The target is TonB from Massilia, a bacterial protein that helps power nutrient uptake across the outer membrane; the sequence here may cover just one domain. The site spans a loop near its N-terminus, nearby helical residues and a strand near its C-terminus.

Target sequence: MPDSVTTEPVVNFKSCRKPEYPPQALAAKVEGTVTLAFLVRADGTVREVVVRKTSGNASLDETARAALAKCRFQPGTVNGAPKEQWTELKYAWVPE

Starting antibody Fv: VH: EVQLVESGGGLVQPGGSLRLSCAASGFTLRFYHMSWVRQAPGKGLEWVSVITRDGRTHYADSVKGRFTISRHNSKNTLYLQMNSLRAEDTAVYYCARGQQGFKVWGQGTTVTVSS VL: DIVMTQSPSFLSASVGDRVTITCRASQGVDEDSLAWYQQKPGKAPKLLIYALIFLGSGVPSRFSGSGSGTEFTLTISSLQPEDFATYYCQQNDESYPWTFGQGTKLEIK

In silico complex, binder last:
């Protein structure tokens, strides 16, 4: 077993800004899943968000990235101490 | 590689006792919320108990006072002590890891309470 | 206790259909605490959606979650043959007990 113990950041959904469907993408019924990587600081705020895997639509990707960059997290830990860590979230765009 | 493996299920008479184990590998169990979830034959999922990462325990009303969740940190193992077993406790018992949904599940171990 | 009631309990649909399963809570549920699971016969459940909207590991993009307050929806945008399963919603907020819906069995027509 490894000597260090890590836990991953846990998103606080209520702190997230809800992504709004871009009007042109909604009208055209464009959908897809974007994978976003979040660099979460030890205090639970987000330093950086990167599109890891595109939804196939740049507007959907950027809208999700910008909105979800506002999320706060319970920070990840290394041996019980909060440490800056990457985590991924996948967000599915599906027109209603 | 993150894995949970349950054991200790079997056939037991009503009023009997049984201890289930869940061996964790690929992560350190004490830093996560760990739960037991059961499923009676042909029925839905029922949450049974949790031990939180800070060590607090909670139980479904149907098992409170009869079941005890615990962990052994150096063995990286979760336990469920089941006492005063009843026919309605017959189920597949899963251990599960998570706080925002159960992201990791074991394969389950079957407990049958029958005369 | 927060009672989670799914509708429909049973659903028959064709490959390619858009499928919607609803979960209604008896009182407001923290969105951080809302999850959906898929279970195939003889298998452990698999997490599909957590924190209302985020996909679990390896979950296809045709699955999505939505809702607020007391009403939550799982959507399969184009049903595939491997989606034949039973689906459960779950809340696990800070109030105990944590509860699942009774399940929705999805069969291919």
């Amino acid at each position: 077993m490894p000597d260090s113990v890590t836990t991953e950041p846990v998103v606080n959904f209520k702190s997230c800004r809800k992504p709004e469907y871009p009007p042109q993408a909604l009208a055209a019924k464009v959908e897809g899943t974007v994978t976003l990587a979040f660099l979460v600081r030890a205090d639970g705020t987000v330093r950086e968000v990167v599109v890891r895997k595109t939804s196939g639509n740049a507007s959907l990707d950027e809208t999700a990235r910008a909105a979800l960059a506002k999320c706060r997290f319970q920070p990840g830990t290394v041996n019980g101490a909060p440490k800056e860590q990457w985590t991924e979230l996948k967000y599915a765009w599906v027109p209603e | 590689e993150v894995q949970l493996v349950e054991s200790g299920g079997g056939l037991v008479q009503p009023g009997g006792s049984l201890r289930l184990s869940c061996a964790a590998s690929g992560f350190t169990l004490r830093f996560y919320h760990m739960s037991w979830v059961r499923q009676a034959p042909g029925k839905g999922l029922e949450w049974v108990s949790v031990i939180t990462r800070d060590g607090r325990t909670h139980y479904a009303d149907s098992v409170k006072g009869r079941f005890t969740i615990s962990r052994h940190n150096s063995k990286n193992t979760l336990y469920l002590q089941m006492n005063s077993l009843r026919a309605e406790d017959t189920a597949v018992y899963y251990c599960a890891r998570g706080q925002q949904g159960f992201k990791v599940w074991g394969q389950g171990t079957t407990v049958t309470v029958s005369s | 206790d927060i009672v989670m009631t799914q509708s429909p309990s049973f659903l028959s649909a064709s490959v390619g259909d858009r499928v919607t399963i609803t979960c209604r809570a008896s009182q407001g549920v923290d969105e951080d605490s809302l999850a959906w699971y898929q279970q195939k016969p003889g298998k452990a459940p698999k997490l599909l959606i957590y924190a209302l909207i985020f996909l679990g590991s390896g979950v296809p993009s045709r699955f999505s979650g939505s809702g607020s307050g007391t009403e939550f929806t799982l959507t399969i945008s184009s049903l595939q043959p491997e989606d034949f399963a039973t689906y459960y919603c779950q809340q696990n907020d800070e109030s105990y007990p944590w509860t699942f819906g009774q399940g929705t069995k999805l069969e291919i027509k």

Numbering is sequential along each chain. Binder residues are marked VH or VL, and all others belong to the target. However plausible they look, the structures and binding effects are computed, not measured. Each candidate modifies the incumbent, the best design so far.

## Candidate 1

Q: If the starting design acquires VL D30G + G56S, which way would binding move?

A: Downward, the prediction says. VL Asp30 forms a salt bridge with Lys14 that glycine cannot supply, while VL Gly56 only grazes Lys90. Losing the charge may matter, but the candidate has no reliable structure to confirm it. Neither change is kept.

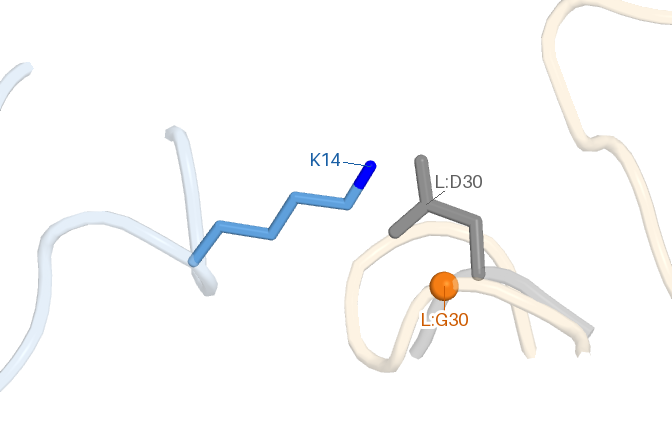
VL D30G beside target Lys14, with the old side chain gray, the new one orange and target residues blue. The close-ups each come from a single predicted structure, whose polar contacts are dashed; a bond that most other predictions lack is treated as absent in the text.

## Candidate 2

Q: Is binding increased, decreased or unchanged by VH Y32H + Q100F with VL A51V + L52W?

A: Predicted to be decreased, so the incumbent stays. Beforehand, VH Tyr32 touches Thr7, VH Gln100 hydrogen-bonds to the Val11 backbone, and VL Ala51 and Leu52 lie by Phe13. Phenylalanine lacks glutamine's polar group, and added bulk could crowd Phe13, though the new arrangement is uncertain.

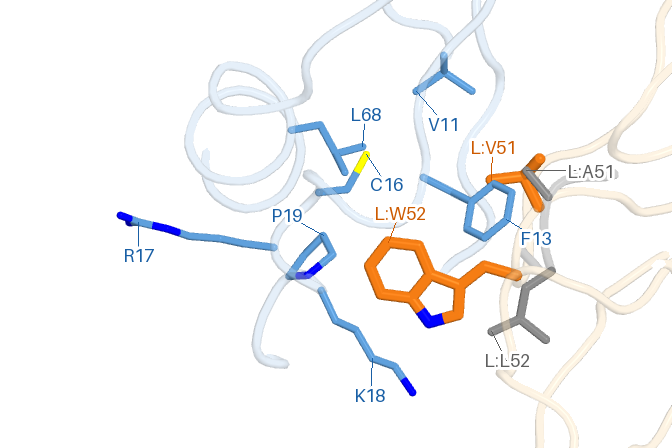
VL L52W + A51V near target Val11, Phe13, Lys18 and Leu68.

## Candidate 3

Q: Is VH T28V + F31Y with VL D32Y + N92Y likely to gain or lose affinity?

A: A large gain is predicted, and this becomes the incumbent. VL Tyr32 rests on Phe13, giving up aspartate's hydrogen bonds to the Phe13 and Lys14 backbone. VH Val28 still meets Val5, VH Tyr31 covers Val5 and Thr7 and reaches Gly80, and VL Tyr92 finds no lasting partner.

Elsewhere, VH Gln100 and VL Tyr50 move against Phe13, while VL Glu31 leaves it for a salt bridge with Lys18. Better burial of the Phe13 ring may explain the gain, but no single change can be credited.

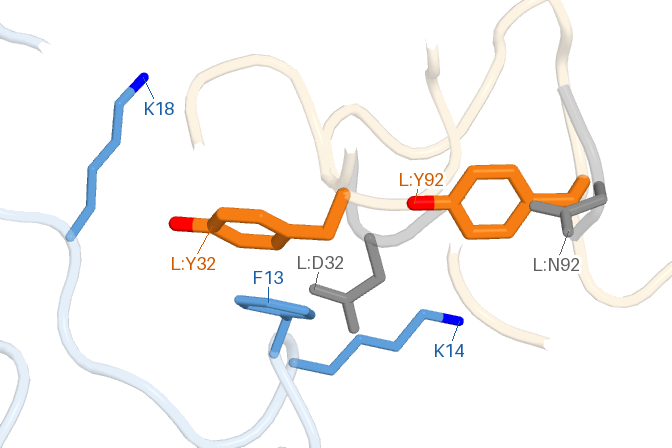
VL D32Y + N92Y with target Phe13, Lys14 and Lys18, the old binder overlaid on the new pose.

## Candidate 4

Q: Does VL F54L improve binding?

A: No, predicted binding worsens. In the incumbent's CDR-L2, VL Phe54 spans Phe13, Leu68, Leu89 and Tyr91. Leucine loses Leu68 and Tyr91, and neighbouring VL Ile53 loses its backbone hydrogen bond with Ala92. This hydrophobic patch seems to need the ring's reach, and phenylalanine stays.

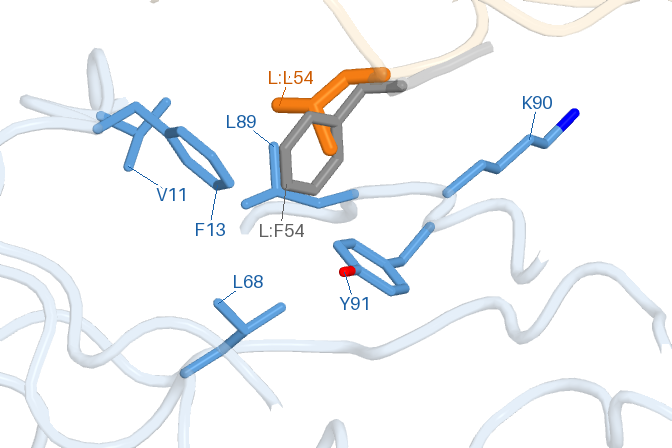
VL F54L among target Phe13, Leu68, Leu89 and Tyr91.

## Candidate 5

Q: What is the binding consequence of VL Y32L + L55G?

A: Greatly reduced binding is predicted, and both are dropped. The changes remove the VL Tyr32 ring from Phe13 and the VL Leu55 side chain from Thr33 and Lys90. Glycine might also loosen the backbone pairing with Lys90, although no dependable structure emerges.

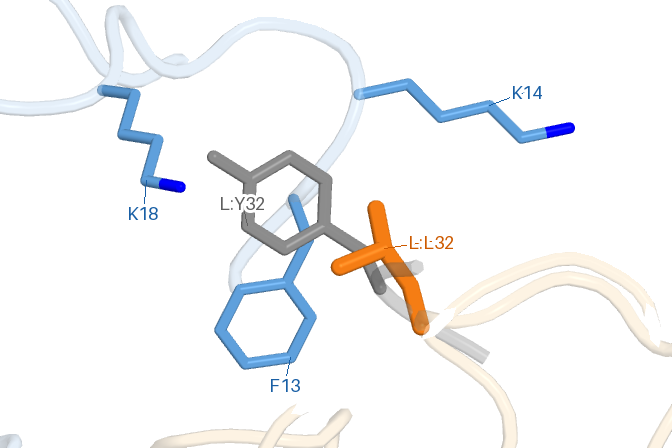
VL Y32L near target Phe13, Lys14 and Lys18.

## Candidate 6

Q: Does VL Y50R + F54Y bind more tightly than the incumbent?

A: No, it is expected to bind far less tightly and is discarded. Framework residue VL Tyr50 shares Phe13 with VL Phe54. A new charge and a new hydroxyl could both be costly to bury there, but the complex cannot be modelled with confidence.

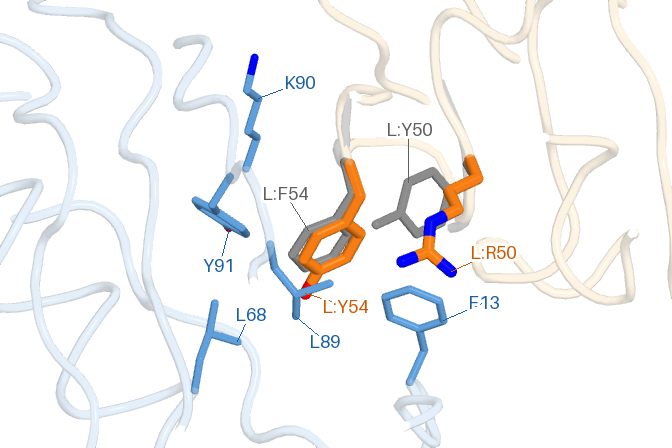
VL F54Y + Y50R beside target Phe13, Leu68, Leu89 and Tyr91.

## Candidate 7

Q: Suppose the incumbent acquires VH Y32W with VL Y32S + L55Y + G56R. Where would binding go?

A: Sharply downward, by prediction, so the incumbent stands. Serine is probably too small to replace VL Tyr32 on Phe13. The other changes enlarge residues beside Thr7, Thr33 and Lys90, and arginine might repel that lysine. Without a trustworthy structure, the cause remains open.

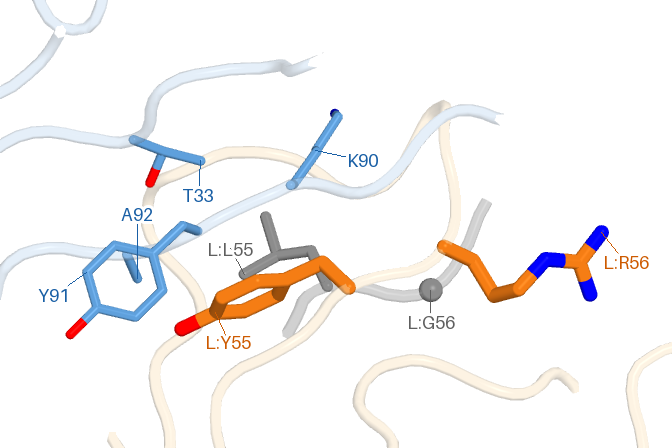
VL L55Y + G56R by target Thr33, Lys90, Tyr91 and Ala92.

## Candidate 8

Q: How would you classify binding after VL I53L: increased, decreased or unchanged?

A: Increased, as computed, making this the incumbent. Both residues lie against Tyr91 and share a backbone hydrogen bond with Ala92, so the contacts do not explain the gain. Moving the side-chain branch away from the CDR-L2 backbone may ease the fit.

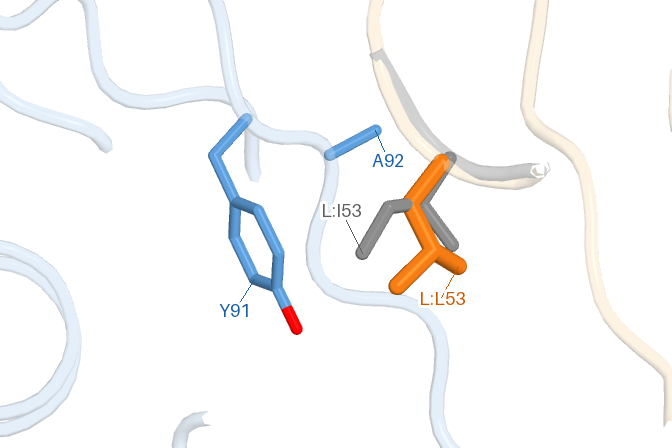
VL I53L beside target Tyr91 and Ala92.

## Candidate 9

Q: Should VL D30S gain or lose affinity?

A: It is expected to lose affinity, so aspartate stays. VL Asp30 only brushes Lys14 in the incumbent, and serine makes no stable contact. The neighbouring salt bridge between VL Glu31 and Lys18 also disappears, suggesting that the charge helps hold CDR-L1 near these lysines.

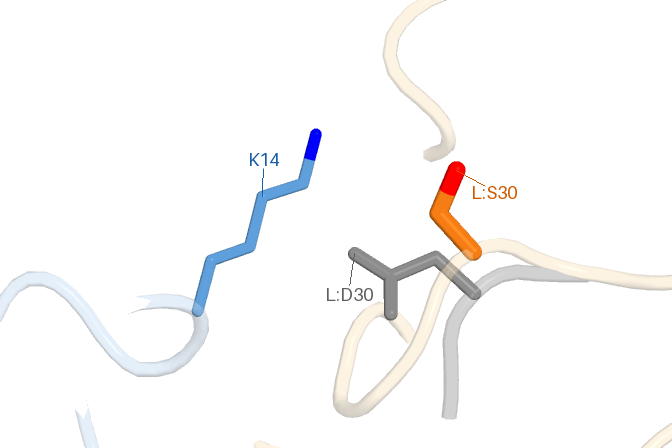
VL D30S next to target Lys14.

## Candidate 10

Q: Does VL Y32S + Y50W + L53F + F54P improve binding?

A: No, computed binding is much worse, and nothing carries forward. The replaced residues cover Phe13, Leu68, Leu89 and Tyr91 between them. Serine and proline remove aromatic surface, and proline may distort the backbone beside the Ala92 pairing. The new contacts cannot be reliably assigned.

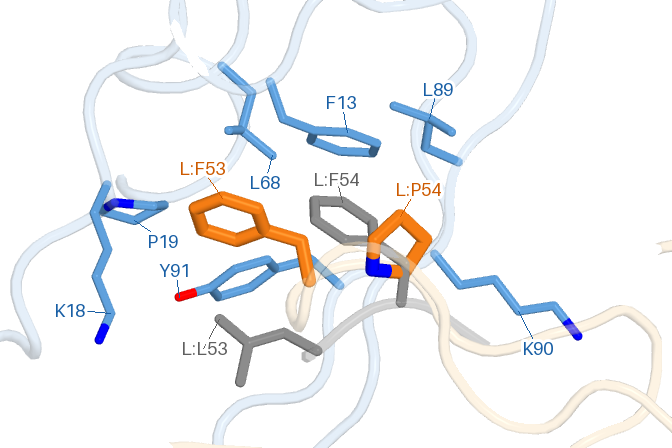
VL F54P + L53F among target Phe13, Leu68, Leu89 and Tyr91.

## Candidate 11

Q: In brief, what does VH V28L with VL E94D do to binding?

A: Predicted binding is essentially unaltered, and the incumbent remains. VH Leu28 touches Val5 as valine does, and VL Asp94 in CDR-L3 preserves glutamate's salt bridge with Lys14. Both positions appear to tolerate a different length when the chemistry is conserved.

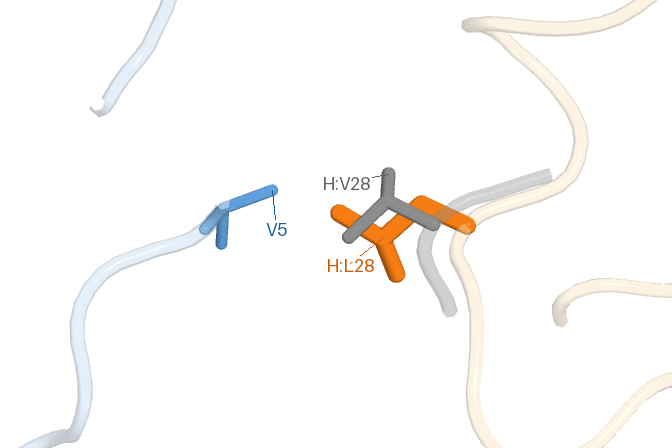
VH V28L beside target Val5.

## Candidate 12

Q: Does VH V28A + Y31F with VL A51V + L53A bind more tightly than the incumbent?

A: No, far less tightly in the prediction, so it is set aside. VH Ala28 scarcely reaches Val5, whereas VH Phe31 retains Val5 and Thr7 and adds Gly80. VL Val51 still meets Phe13, and VL Ala53 keeps Tyr91 and the Ala92 bond. The alanines may bury less surface, but the contacts hardly explain so large a loss.

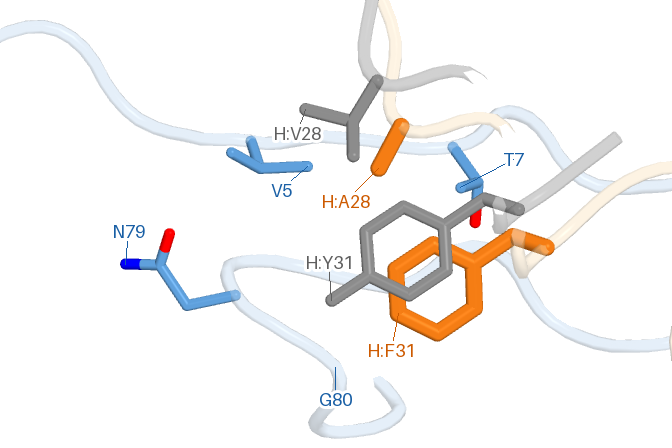
VH Y31F + V28A near target Val5, Thr7, Asn79 and Gly80.

## Candidate 13

Q: If the incumbent takes on VH Y31F + R53W, which way would binding move?

A: Steeply downward, as modelled, and neither is adopted. VH Arg53 in CDR-H2 lies against Gln74, which tryptophan hardly reaches. VH Phe31 again keeps tyrosine's contacts and adds Gly80. Gln74 may prefer a flexible polar partner, though the missing tyrosine hydroxyl could also contribute.

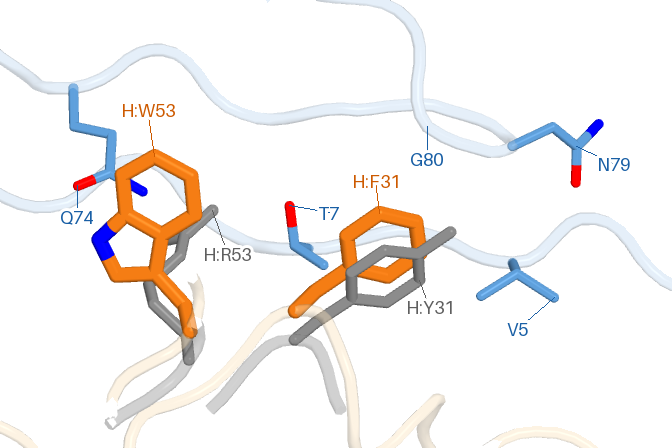
VH Y31F + R53W with target Val5, Thr7, Gln74 and Gly80.

## Candidate 14

Q: Does VH Y31D leave binding increased, decreased or unchanged?

A: Decreased, according to the prediction. VH Tyr31 in CDR-H1 covers both Val5 and Thr7, while aspartate keeps only Thr7. A short, charged side chain is probably a poor partner for nonpolar Val5, and tyrosine is retained.

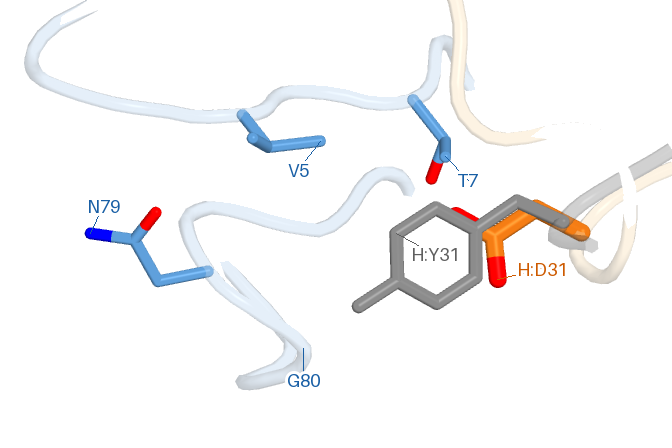
VH Y31D near target Val5, Thr7, Asn79 and Gly80.

## Candidate 15

Q: Is affinity likely to rise or fall with VL Y50F?

A: It is predicted to fall, so tyrosine stays. Phenylalanine preserves the Phe13 contact and even adds Leu89, leaving the loss unexplained by contacts. The hydroxyl is the only chemical difference, so it seems useful at this framework position.

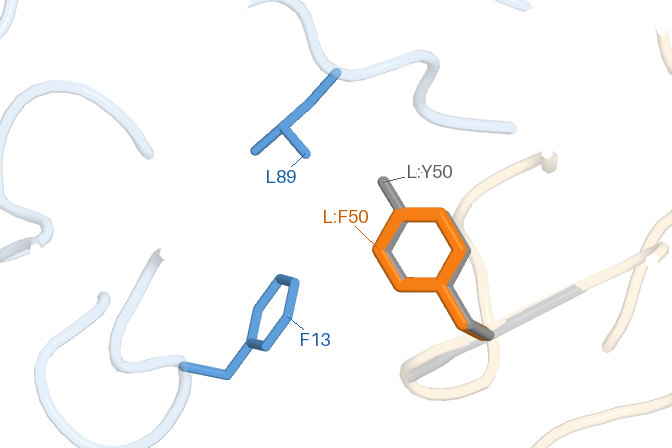
VL Y50F beside target Phe13 and Leu89.

## Candidate 16

Q: How would you summarise the effect of VL L55S + G56L?

A: Strongly reduced binding is computed, and the incumbent holds. VL Leu55 rests against Lys90 and pairs with its backbone, whereas serine makes only glancing contact. VL Leu56 gains a backbone hydrogen bond to Lys90, but VL Arg18 loses its salt bridge with target Glu31, and VL Ser64 leaves Val94. The new bond apparently cannot compensate.

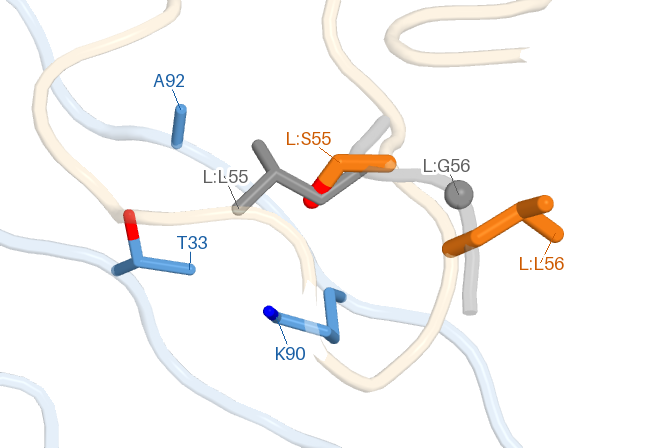
VL L55S + G56L by target Thr33, Lys90 and Ala92.

## Candidate 17

Q: Does VH R53K with VL L53H bind more tightly than the incumbent?

A: Yes, it is predicted to bind far more tightly and becomes the incumbent. VH Lys53 hydrogen-bonds to Gln74, where arginine simply rests against it. VL His53 preserves the Tyr91 contact and Ala92 backbone bond, while VL Leu55 gains Thr33 and Ala92. The lysine's bond or a better-seated CDR-L2 could be responsible; neither change is tested alone.

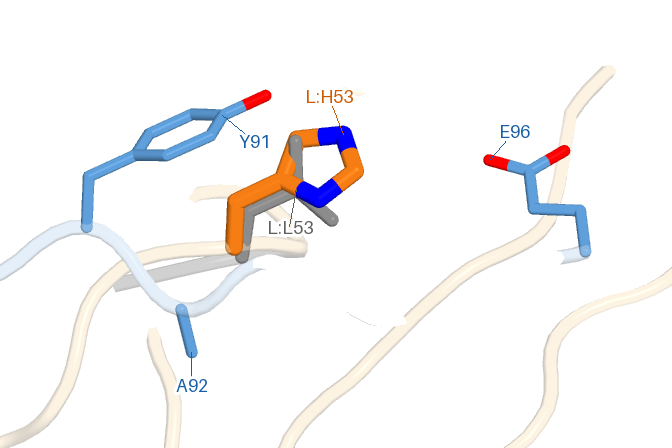
VL L53H beside target Tyr91, Ala92 and Glu96.

## Candidate 18

Q: Does VL D30W + Y32P improve binding?

A: No, predicted binding is far worse, and both are rejected. VL Trp30 makes fuller contact with Lys14 than aspartate does, and VL Pro32 still meets Phe13, so contacts alone do not explain it. Lost negative charge, lost aromatic pairing with Phe13 or a constrained CDR-L1 might.

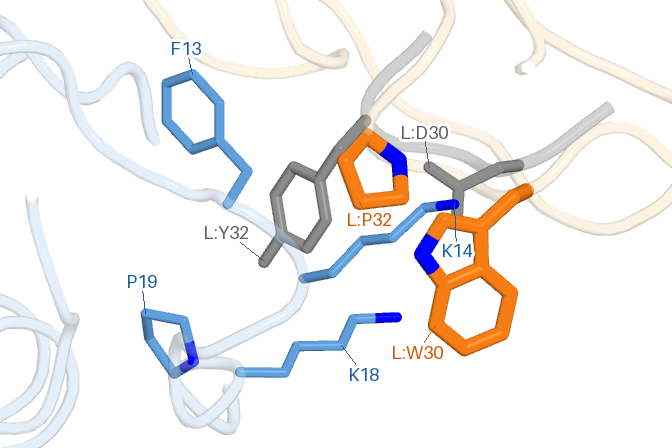
VL Y32P + D30W near target Phe13, Lys14, Lys18 and Pro19.

## What the target wants

Candidate 17 is the best design overall, with a confidently modelled interface and far better predicted binding than the start. It carries VH T28V + F31Y + R53K and VL D32Y + I53H + N92Y.

Final sequence: VH: EVQLVESGGGLVQPGGSLRLSCAASGFVLRYYHMSWVRQAPGKGLEWVSVITKDGRTHYADSVKGRFTISRHNSKNTLYLQMNSLRAEDTAVYYCARGQQGFKVWGQGTTVTVSS VL: DIVMTQSPSFLSASVGDRVTITCRASQGVDEYSLAWYQQKPGKAPKLLIYALHFLGSGVPSRFSGSGSGTEFTLTISSLQPEDFATYYCQQYDESYPWTFGQGTKLEIK

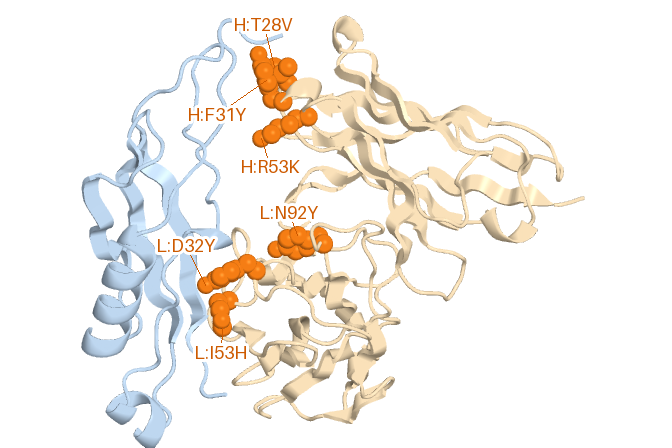
The final complex, with the target pale blue, the binder pale orange and side chains that differ from the start as orange spheres.

The predictions favor aromatic cover around Phe13, supplied by VL Tyr32, Tyr50 and Phe54, the last also reaching Leu68, Leu89 and Tyr91. Alongside, they favor VL His53 and Leu55, which pair with the target backbone at Ala92 and Lys90 while their side chains cover the strand.

At the edges, they favor acidic residues at VL 30, 31 and 94 near Lys14 and Lys18, valine or leucine at VH 28 and tyrosine at VH 31 over Val5, and polar VH Lys53 and Gln100 for Gln74 and the Val11 backbone.

They disfavor leucine at VL 54, phenylalanine at VL 50, serine at VL 30 and aspartate at VH 31, each tested alone. Combined changes also argue, less directly, against proline in the contacting loops and against shrinking VL Tyr32 or Leu55.